# A nanobody against a bacterial DUF3870 domain

The site on this bacterial DUF3870 domain-containing protein posed a problem of polarity. It was mostly exposed helix and loop, rich in aspartate, lysine and arginine, with only scattered nonpolar groups. A binder had to replace the water around those charges with suitable partners while finding enough hydrocarbon to bury.

Target sequence: MDKPEDNIILFSGYAKLPTGITASEMYKVIGVVVLIDVEKEIITEADCTLATKLANRHISSALIGCTMKDGPDPLVRLVDQIYQGSAKKAIITALRIIYDKYRSYKDGMTPSALD

Starting nanobody (VHH): QVQLQESGGGLVQPGGSLRLSCAASGFTFSYNLMYWVRQAPEKGLEWVSTITGFGFLKYYKDSVKGRFTVSRDNAKNTLYLQMNSLKPEDAAQYYCAKSKYYNGYGRPLNFSEEYRGQGTQVTVSS

Co-folded model of the target and the binder:
């Protein structure tokens, strides 16, 4: 009740991951979802669609507390470092989609009140 | 300092195609939304299209939707506008640009000359 929630915005990114089946049309969708405090520009919560709880927690917990102020590259480097699985590129693509959406949101915000 | 240089304009017949290019430097290209704006003689500036930093979101003025495609190559720091099915009303000086603020439909809130190139001319005539 006493915590403002209107500055906490959800952003998501989804990316395709080929399954390795010879029918190249088969794929999984890997998703990353974040809550961002858009005033502080910090990820406050994260989730993803990785198949195991362990992989999910590992990626999600690493994203929490990260700043959006320096662009997506620090997040990309973090994932590149801590996740050596087959979904790495999909997770990174999802993070770049999140950044595109976040930047569009921030750049679409009109300054408050006319001067 | 931000530098933008457009190229690829020319004379085409109605229904023809052109691909415009915009070389960018002096800023982190891949982090920034970019847009195309055009100006016909004795007219004001008209927004055409906007693309997000990694290109996952693209926005178009209604009259060009389906005919124009905005794209970018972040490895080459280059913005593109593929223009198909050109009409006489598309004839204008085309500029690529960078803005600080956009509305919810991707249109820039103002057209800053500091973040705009010299332009490239597109002429459509039979």
């Amino acid at each position: 009740m006493d915590k403002p929630e209107d500055n906490i915005i959800l952003f998501s990114g989804y990316a395709k991951l080929p399954t390795g089946i010879t029918a190249s049309e088969m794929y999984k969708v890997i998703g990353v979802v974040v809550l961002i405090d858009v005033e502080k520009e910090i990820i406050t919560e994260a989730d993803c669609t990785l198949a195991t709880k362990l992989a999910n927690r590992h990626i999600s917990s690493a994203l929490i507390g990260c700043t959006m102020k320096d662009g997506p590259d620090p997040l990309v480097r973090l994932v590149d470092q801590i996740y050596q699985g087959s979904a790495k590129k999909a997770i990174i693509t999802a993070l770049r989609i999140i950044y595109d959406k976040y930047r569009s949101y921030k750049d679409g915000m009109t300054p408050s009140a006319l001067d | 300092q931000v530098q933008l240089q457009e190229s690829g304009g020319g004379l085409v017949q109605p229904g023809g195609s052109l691909r415009l290019s915009c070389a960018a430097s002096g800023f982190t290209f891949s982090y920034n939304l970019m847009y195309w704006v055009r100006q016909a003689p004795e007219k004001g500036l008209e927004w055409v299209s906007t693309i997000t930093g990694f290109g996952f979101l693209k926005y178009y003025k209604d009259s060009v939707k389906g005919r124009f495609t905005v794209s970018r190559d972040n490895a080459k720091n280059t913005l593109y506008l593929q223009m198909n099915s050109l009409k006489p009303e598309d004839a204008a000086q085309y500029y690529c640009a960078k803005s600080k603020y956009y509305n919810g439909y991707g249109r820039p809130l103002n057209f800053s000359e500091e973040y705009r190139g010299q332009g490239t001319q597109v002429t459509v005539s039979s």

Residues were numbered sequentially along each chain, not by an antibody scheme. All structures and changes in binding came from computation, not experiment. Each round was built on and compared with the working design, the best variant up to that point.

## CDR1 and the surface around target R103

Round 1 paired L33F in CDR1 with N103S in CDR3. Binder L33 had rested against target R103, while binder N103 only grazed target G108. The variant scored below the starting design. No reliable complex emerged, and this round alone could not show which substitution was responsible.

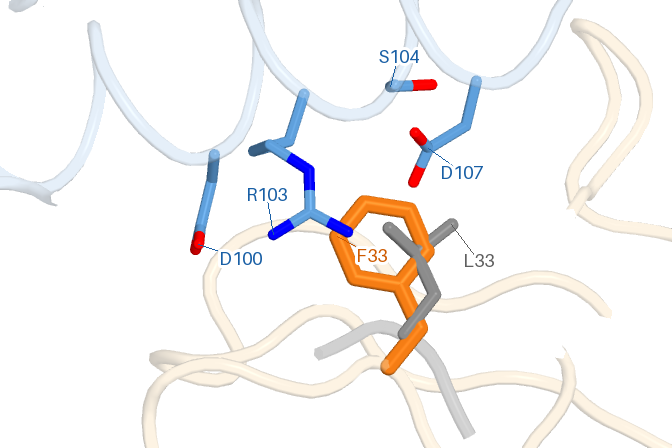
L33F beside target D100, R103, S104 and D107, with the old side chain in gray, the new one in orange and target residues in blue. Each close-up shows one of several predicted models, with close polar atoms joined by dashes; the text goes by what most predictions agree on, which may be fewer bonds.

Round 2 made Y31F, removing a hydroxyl. The tyrosine had lain against target G71, P72 and D73, hydrogen bonding to D73 and, through its backbone, to R103. Predicted binding was far weaker, and the nanobody could not be placed with confidence. One possible reading was that a large ring beside an aspartate fitted poorly once it had no polar tip to offer.

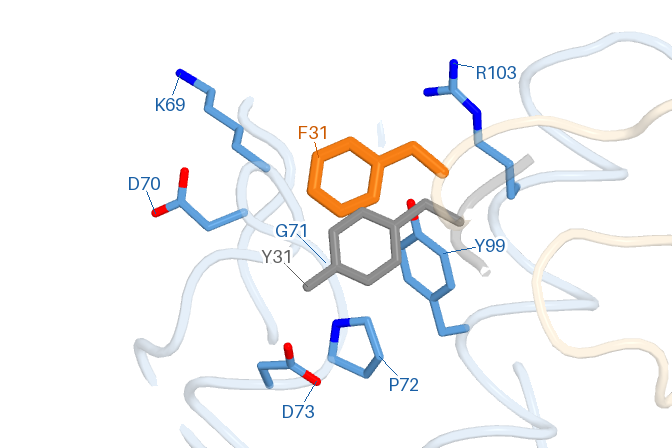
Y31F near target residues K69 to D73, Y99 and R103.

In round 3, L33Y alone replaced the leucine that leaned on target R103. By the model, this variant was far less likely to bind. Its position on the target was uncertain, but a long, rigid ring plausibly needed more room than the branched leucine had occupied.

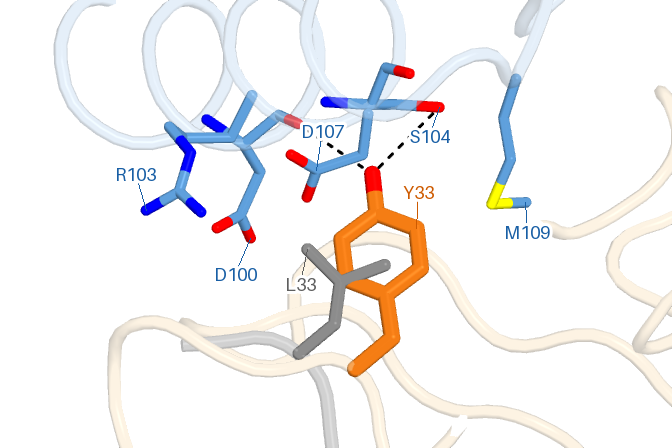
L33Y with target D100, R103, S104, D107 and M109.

## CDR2 on the helix and CDR3 at the rim

Round 4 introduced F56W in CDR2. The phenylalanine had covered target T93, R96, I97 and D100, with its backbone hydrogen bonded to D100. The variant scored far below the working design and gave no dependable structure. The larger indole may have fitted these helical turns badly, disturbing the backbone bond as well.

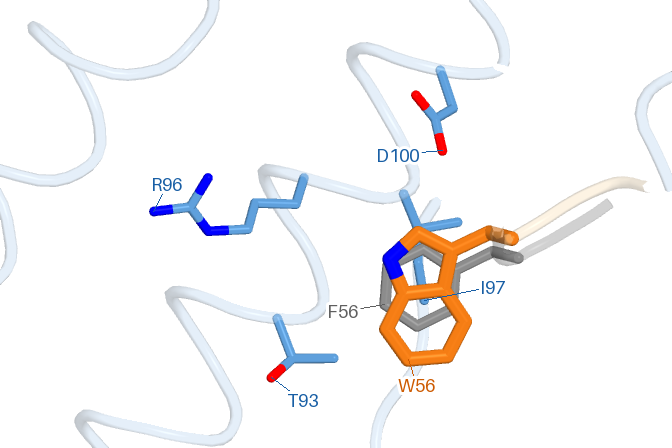
F56W against target T93, R96, I97 and D100.

Round 5 tested N103S by itself, at the binder position that brushed target G108. Predicted binding was stronger, and this became the working design. The serine touched target G108 and M109 only lightly, so the contacts did not explain the gain. The comparison did point to L33F as the liability in round 1, in line with the result for tyrosine at that position.

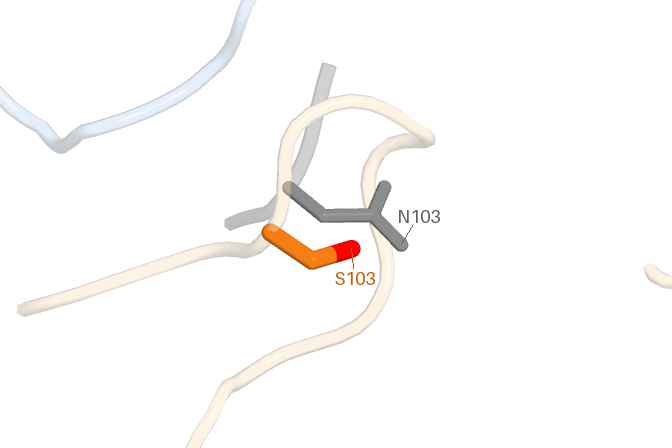
N103S in the binder, with no target residue close enough to be drawn.

Round 6 turned to T52N, where the threonine had both nestled against target D100 and hydrogen bonded to it. The variant was predicted to bind far more weakly, with no trustworthy placement. Asparagine can also donate hydrogen bonds, but its donor lies farther from the backbone. The short reach of threonine probably suited this carboxylate better.

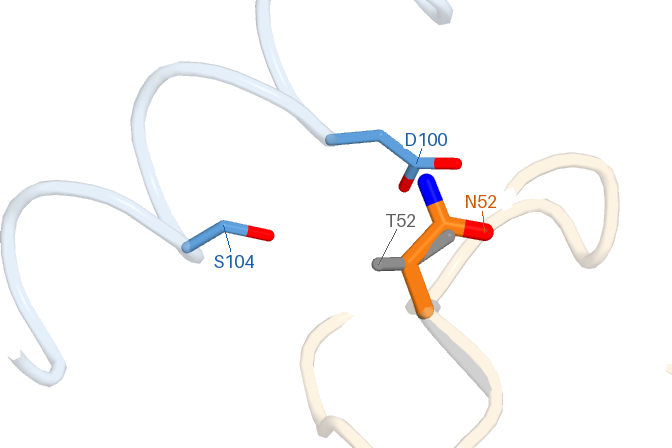
T52N, laid onto the earlier design's pose, near target D100 and S104.

Round 7 combined F54N and G55E. Binder F54 had sat among target P72, R96, Y99 and D100, and both replaced residues had offered backbone hydrogen bonds to D100. Binding became far less likely, by the model, and the complex was poorly defined. Losing the ring could have cost nonpolar burial, and glutamate could have repelled D100 or strained the turn. The effects were not separated.

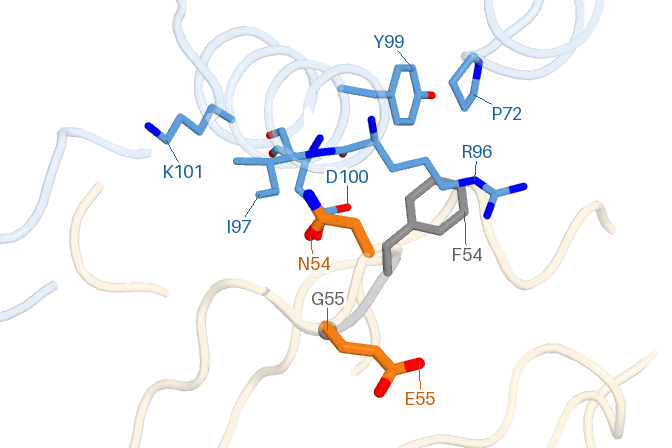
F54N and G55E, laid onto the earlier design's pose, with target P72, R96, Y99, D100 and K101.

Round 8 joined N32E in CDR1 to F56H in CDR2. Binder N32 had hydrogen bonded to target R103, and binder F56 had spanned target T93, R96, I97 and D100. The pair scored below the working design. The new glutamate formed a salt bridge with target R103. The histidine kept the backbone bond and its contact with I97 and D100, but no longer reached T93 or R96. Reduced coverage by a smaller, more polar ring may have outweighed an ion pair that water could screen, though neither substitution was tested alone.

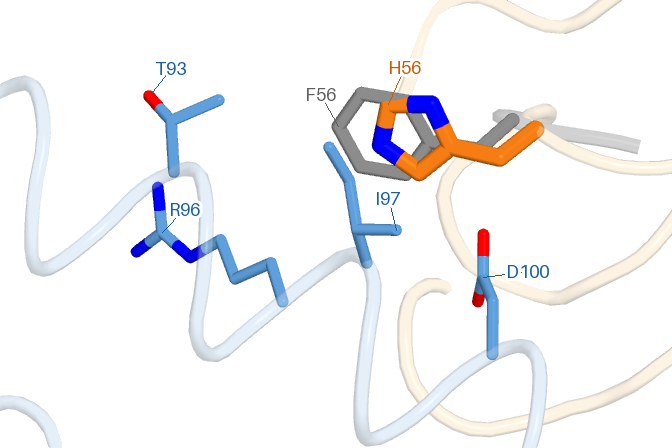
F56H beside target T93, R96, I97 and D100.

## CDR1, CDR2 and the loops flanking the helix

Round 9 made Y59L at the end of CDR2, where the tyrosine lay against target M109 in the working design. The variant was predicted to bind more tightly and was carried forward. Leucine made only glancing contact with M109, so the gain had no evident source in the contacts.

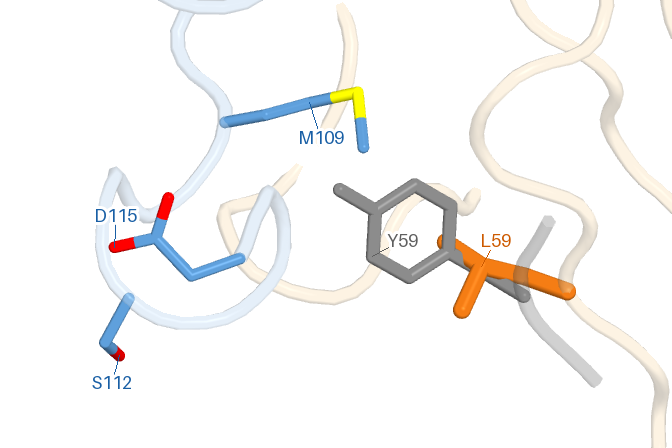
Y59L near target M109, S112 and D115.

Round 10 paired Y31S with G55L. In the working design, binder Y31 contacted target D70 through D73 and Y99. It hydrogen bonded to D73 and the D70 backbone, and its own backbone bonded to R103. Binder G55 still made its backbone bond to target D100. Predicted binding fell steeply, leaving no credible bound arrangement. Serine probably gave up much of the ring's coverage, while leucine may have distorted a turn that relied on glycine's flexibility. Either could have caused the loss.

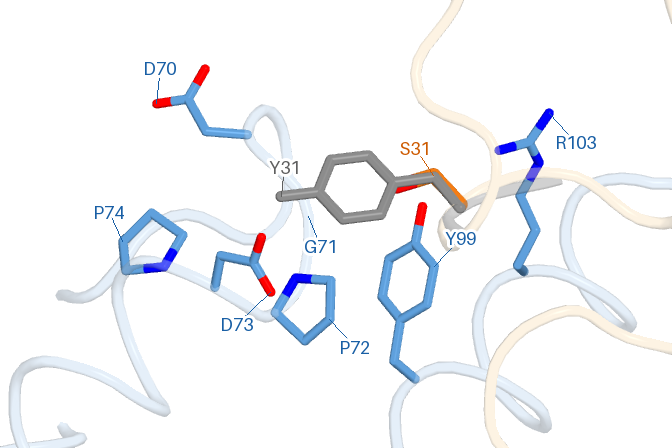
Y31S, laid onto the earlier design's pose, beside target residues D70 to P74, Y99 and R103.

Round 11 replaced the same tyrosine through Y31L and added L57I, whose original leucine had touched target A113 and L114 near the chain's end. This variant scored above the working design, and both substitutions were kept. Binder L31 retained contact with target Y99 and the backbone bond to R103 but let go of D70 through D73. Binder I57 lay against target K101, whose long hydrocarbon stem can suit an aliphatic neighbor. The credit could not be divided, but the hydrogen bond to target D73 was evidently dispensable here, so its loss alone was a doubtful explanation for round 2.

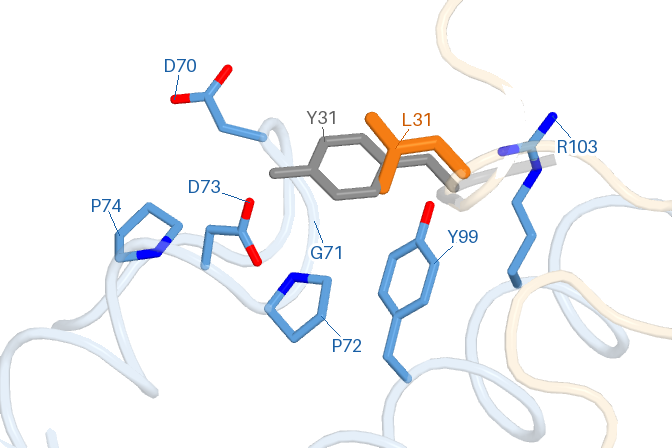
Y31L with target residues D70 to P74, Y99 and R103.

Round 12 restored two starting residues through I57L and L59Y. Binder I57 had been resting on target K101, and binder L59 on target M109. The model made this variant less likely to bind. Each replacement kept the same partner, so the contacts left the decline unexplained, although a difference in fit was possible.

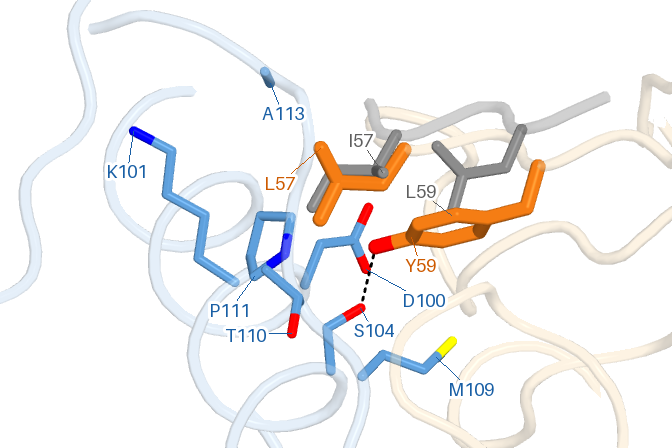
I57L and L59Y among target D100, K101, S104, M109 and P111.

In round 13, G55Y accompanied I57L, altering the glycine bonded to target D100 and the isoleucine beside target K101. The variant scored far below the working design and could not be positioned reliably. Glutamate, leucine and tyrosine at binder position 55 had now each coincided with a large loss. That suggested a turn with little tolerance for a bulky side chain, although every case included another substitution.

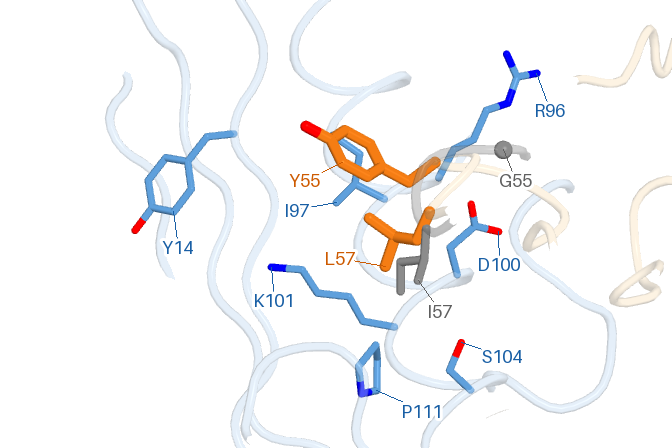
G55Y and I57L, laid onto the earlier design's pose, near target R96, I97, D100 and K101.

## CDR3 and the target's tail

Round 14 made Y105W at a binder position that had just skimmed target L114. Predicted binding was about the same, and the working design was retained. Tryptophan found no persistent partner, though the backbone of neighboring binder G104 gained a hydrogen bond to target T110. Neither ring appeared to contribute much to the interface.

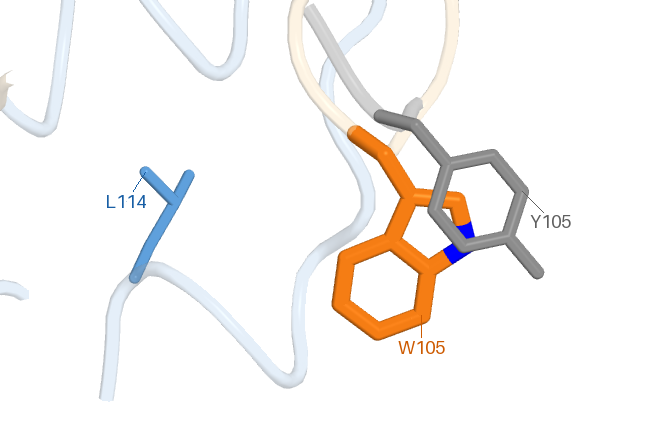
Y105W near target L114.

Round 15 introduced G106E, where the glycine had been in faint contact with target M109. Predicted binding was far weaker, with no well-defined complex. So slight a contact hardly accounted for the loss. Glycine may have allowed a particular CDR3 shape, or glutamate may have pushed bulk and charge toward the nonpolar methionine.

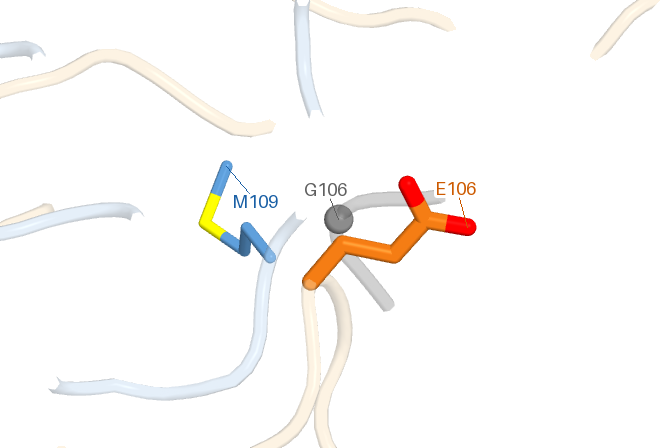
G106E, laid onto the earlier design's pose, beside target M109.

## The stretch from target D100 to P111

Round 16 combined L33F with G53D. Binder L33 now touched target R103 and M109, and the backbone of binder G53 hydrogen bonded to target D100. By the model, the variant was far less likely to bind, and its placement was unresolved. Earlier rounds had already argued against a ring at position 33. Aspartate may have added charge repulsion beside target D100, but its share was unknown.

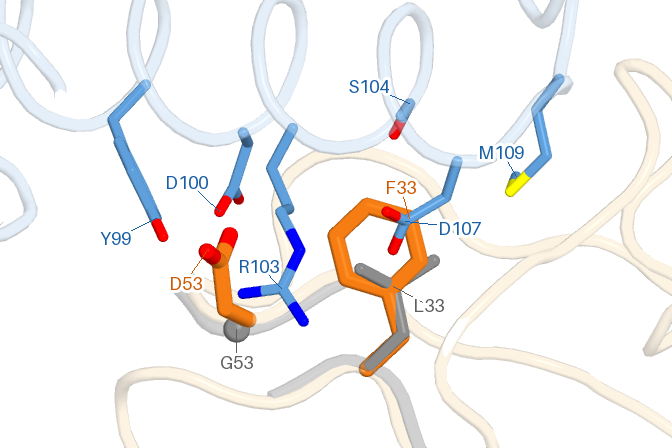
L33F and G53D, laid onto the earlier design's pose, with target Y99, D100, R103, D107 and M109.

Round 17 paired L59Y with P108L in CDR3. Binder L59 had leaned on target M109, whereas binder P108 had no lasting contact with the target. The variant was predicted to bind more tightly and became the working design. The nanobody shifted on the site, and Y59 hydrogen bonded to target S104 while lying along M109, T110 and P111. Binder L33 gained contact with target S104 and D107, and binder Y35 formed a hydrogen bond to D107. The backbone bond between binder Y102 and target D107 was lost.

Binder L108 still had no steady partner. Since tyrosine at position 59 had been on the losing side in rounds 9 and 12, its value seemed to depend on its surroundings. Removing the proline may have let CDR3 relax into an arrangement that suited the ring, but no variant isolated that effect.

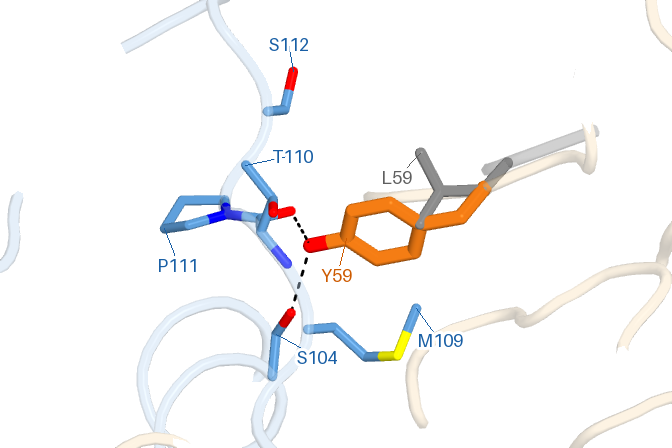
L59Y beside target S104, M109, T110, P111 and S112.

## The whole interface

The best design was that of round 17, which scored far above the start. It differed from the start by Y31L, L57I, N103S and P108L, with position 59 back at tyrosine.

Final sequence: QVQLQESGGGLVQPGGSLRLSCAASGFTFSLNLMYWVRQAPEKGLEWVSTITGFGFIKYYKDSVKGRFTVSRDNAKNTLYLQMNSLKPEDAAQYYCAKSKYYSGYGRLLNFSEEYRGQGTQVTVSS

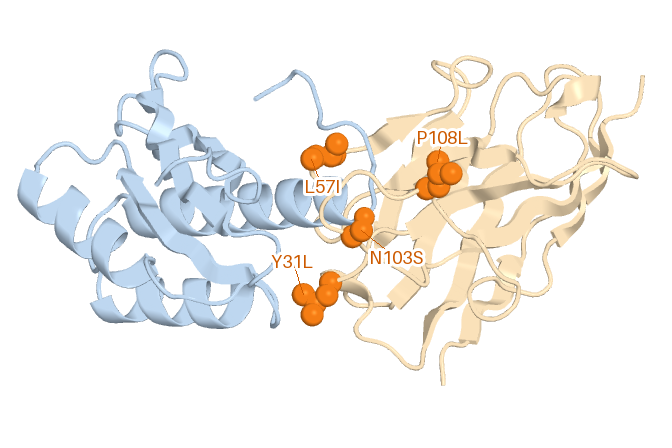
The whole final complex, with the target in pale blue, the binder in pale orange and side chains that differ from the start as orange spheres.

The predictions favored a binder that cradled target D100 in CDR2, using a short hydroxyl side chain at T52 and backbone hydrogen bonds from G53 through F56. Phenylalanines at binder positions 54 and 56 covered the surrounding helix. Aliphatic residues flanked this center, with binder L31 on target Y99, binder L33 on target R103 and binder I57 on target K101. Farther out, binder Y35, Y59 and Y102 supplied hydrogen bonds to target D107, S104 and E41, respectively, while binder W47, T50 and Y59 gathered around target M109.

The predictions disfavored rings at binder position 33, phenylalanine at 31, asparagine at 52, tryptophan at 56 and glutamate at 106. On the weaker evidence of paired substitutions, they also argued against smaller polar residues at 54 and 56, and against bulk or negative charge in place of the glycines at 53 and 55. Above all, they favored keeping the turn around target D100 intact and varying the positions at its edges.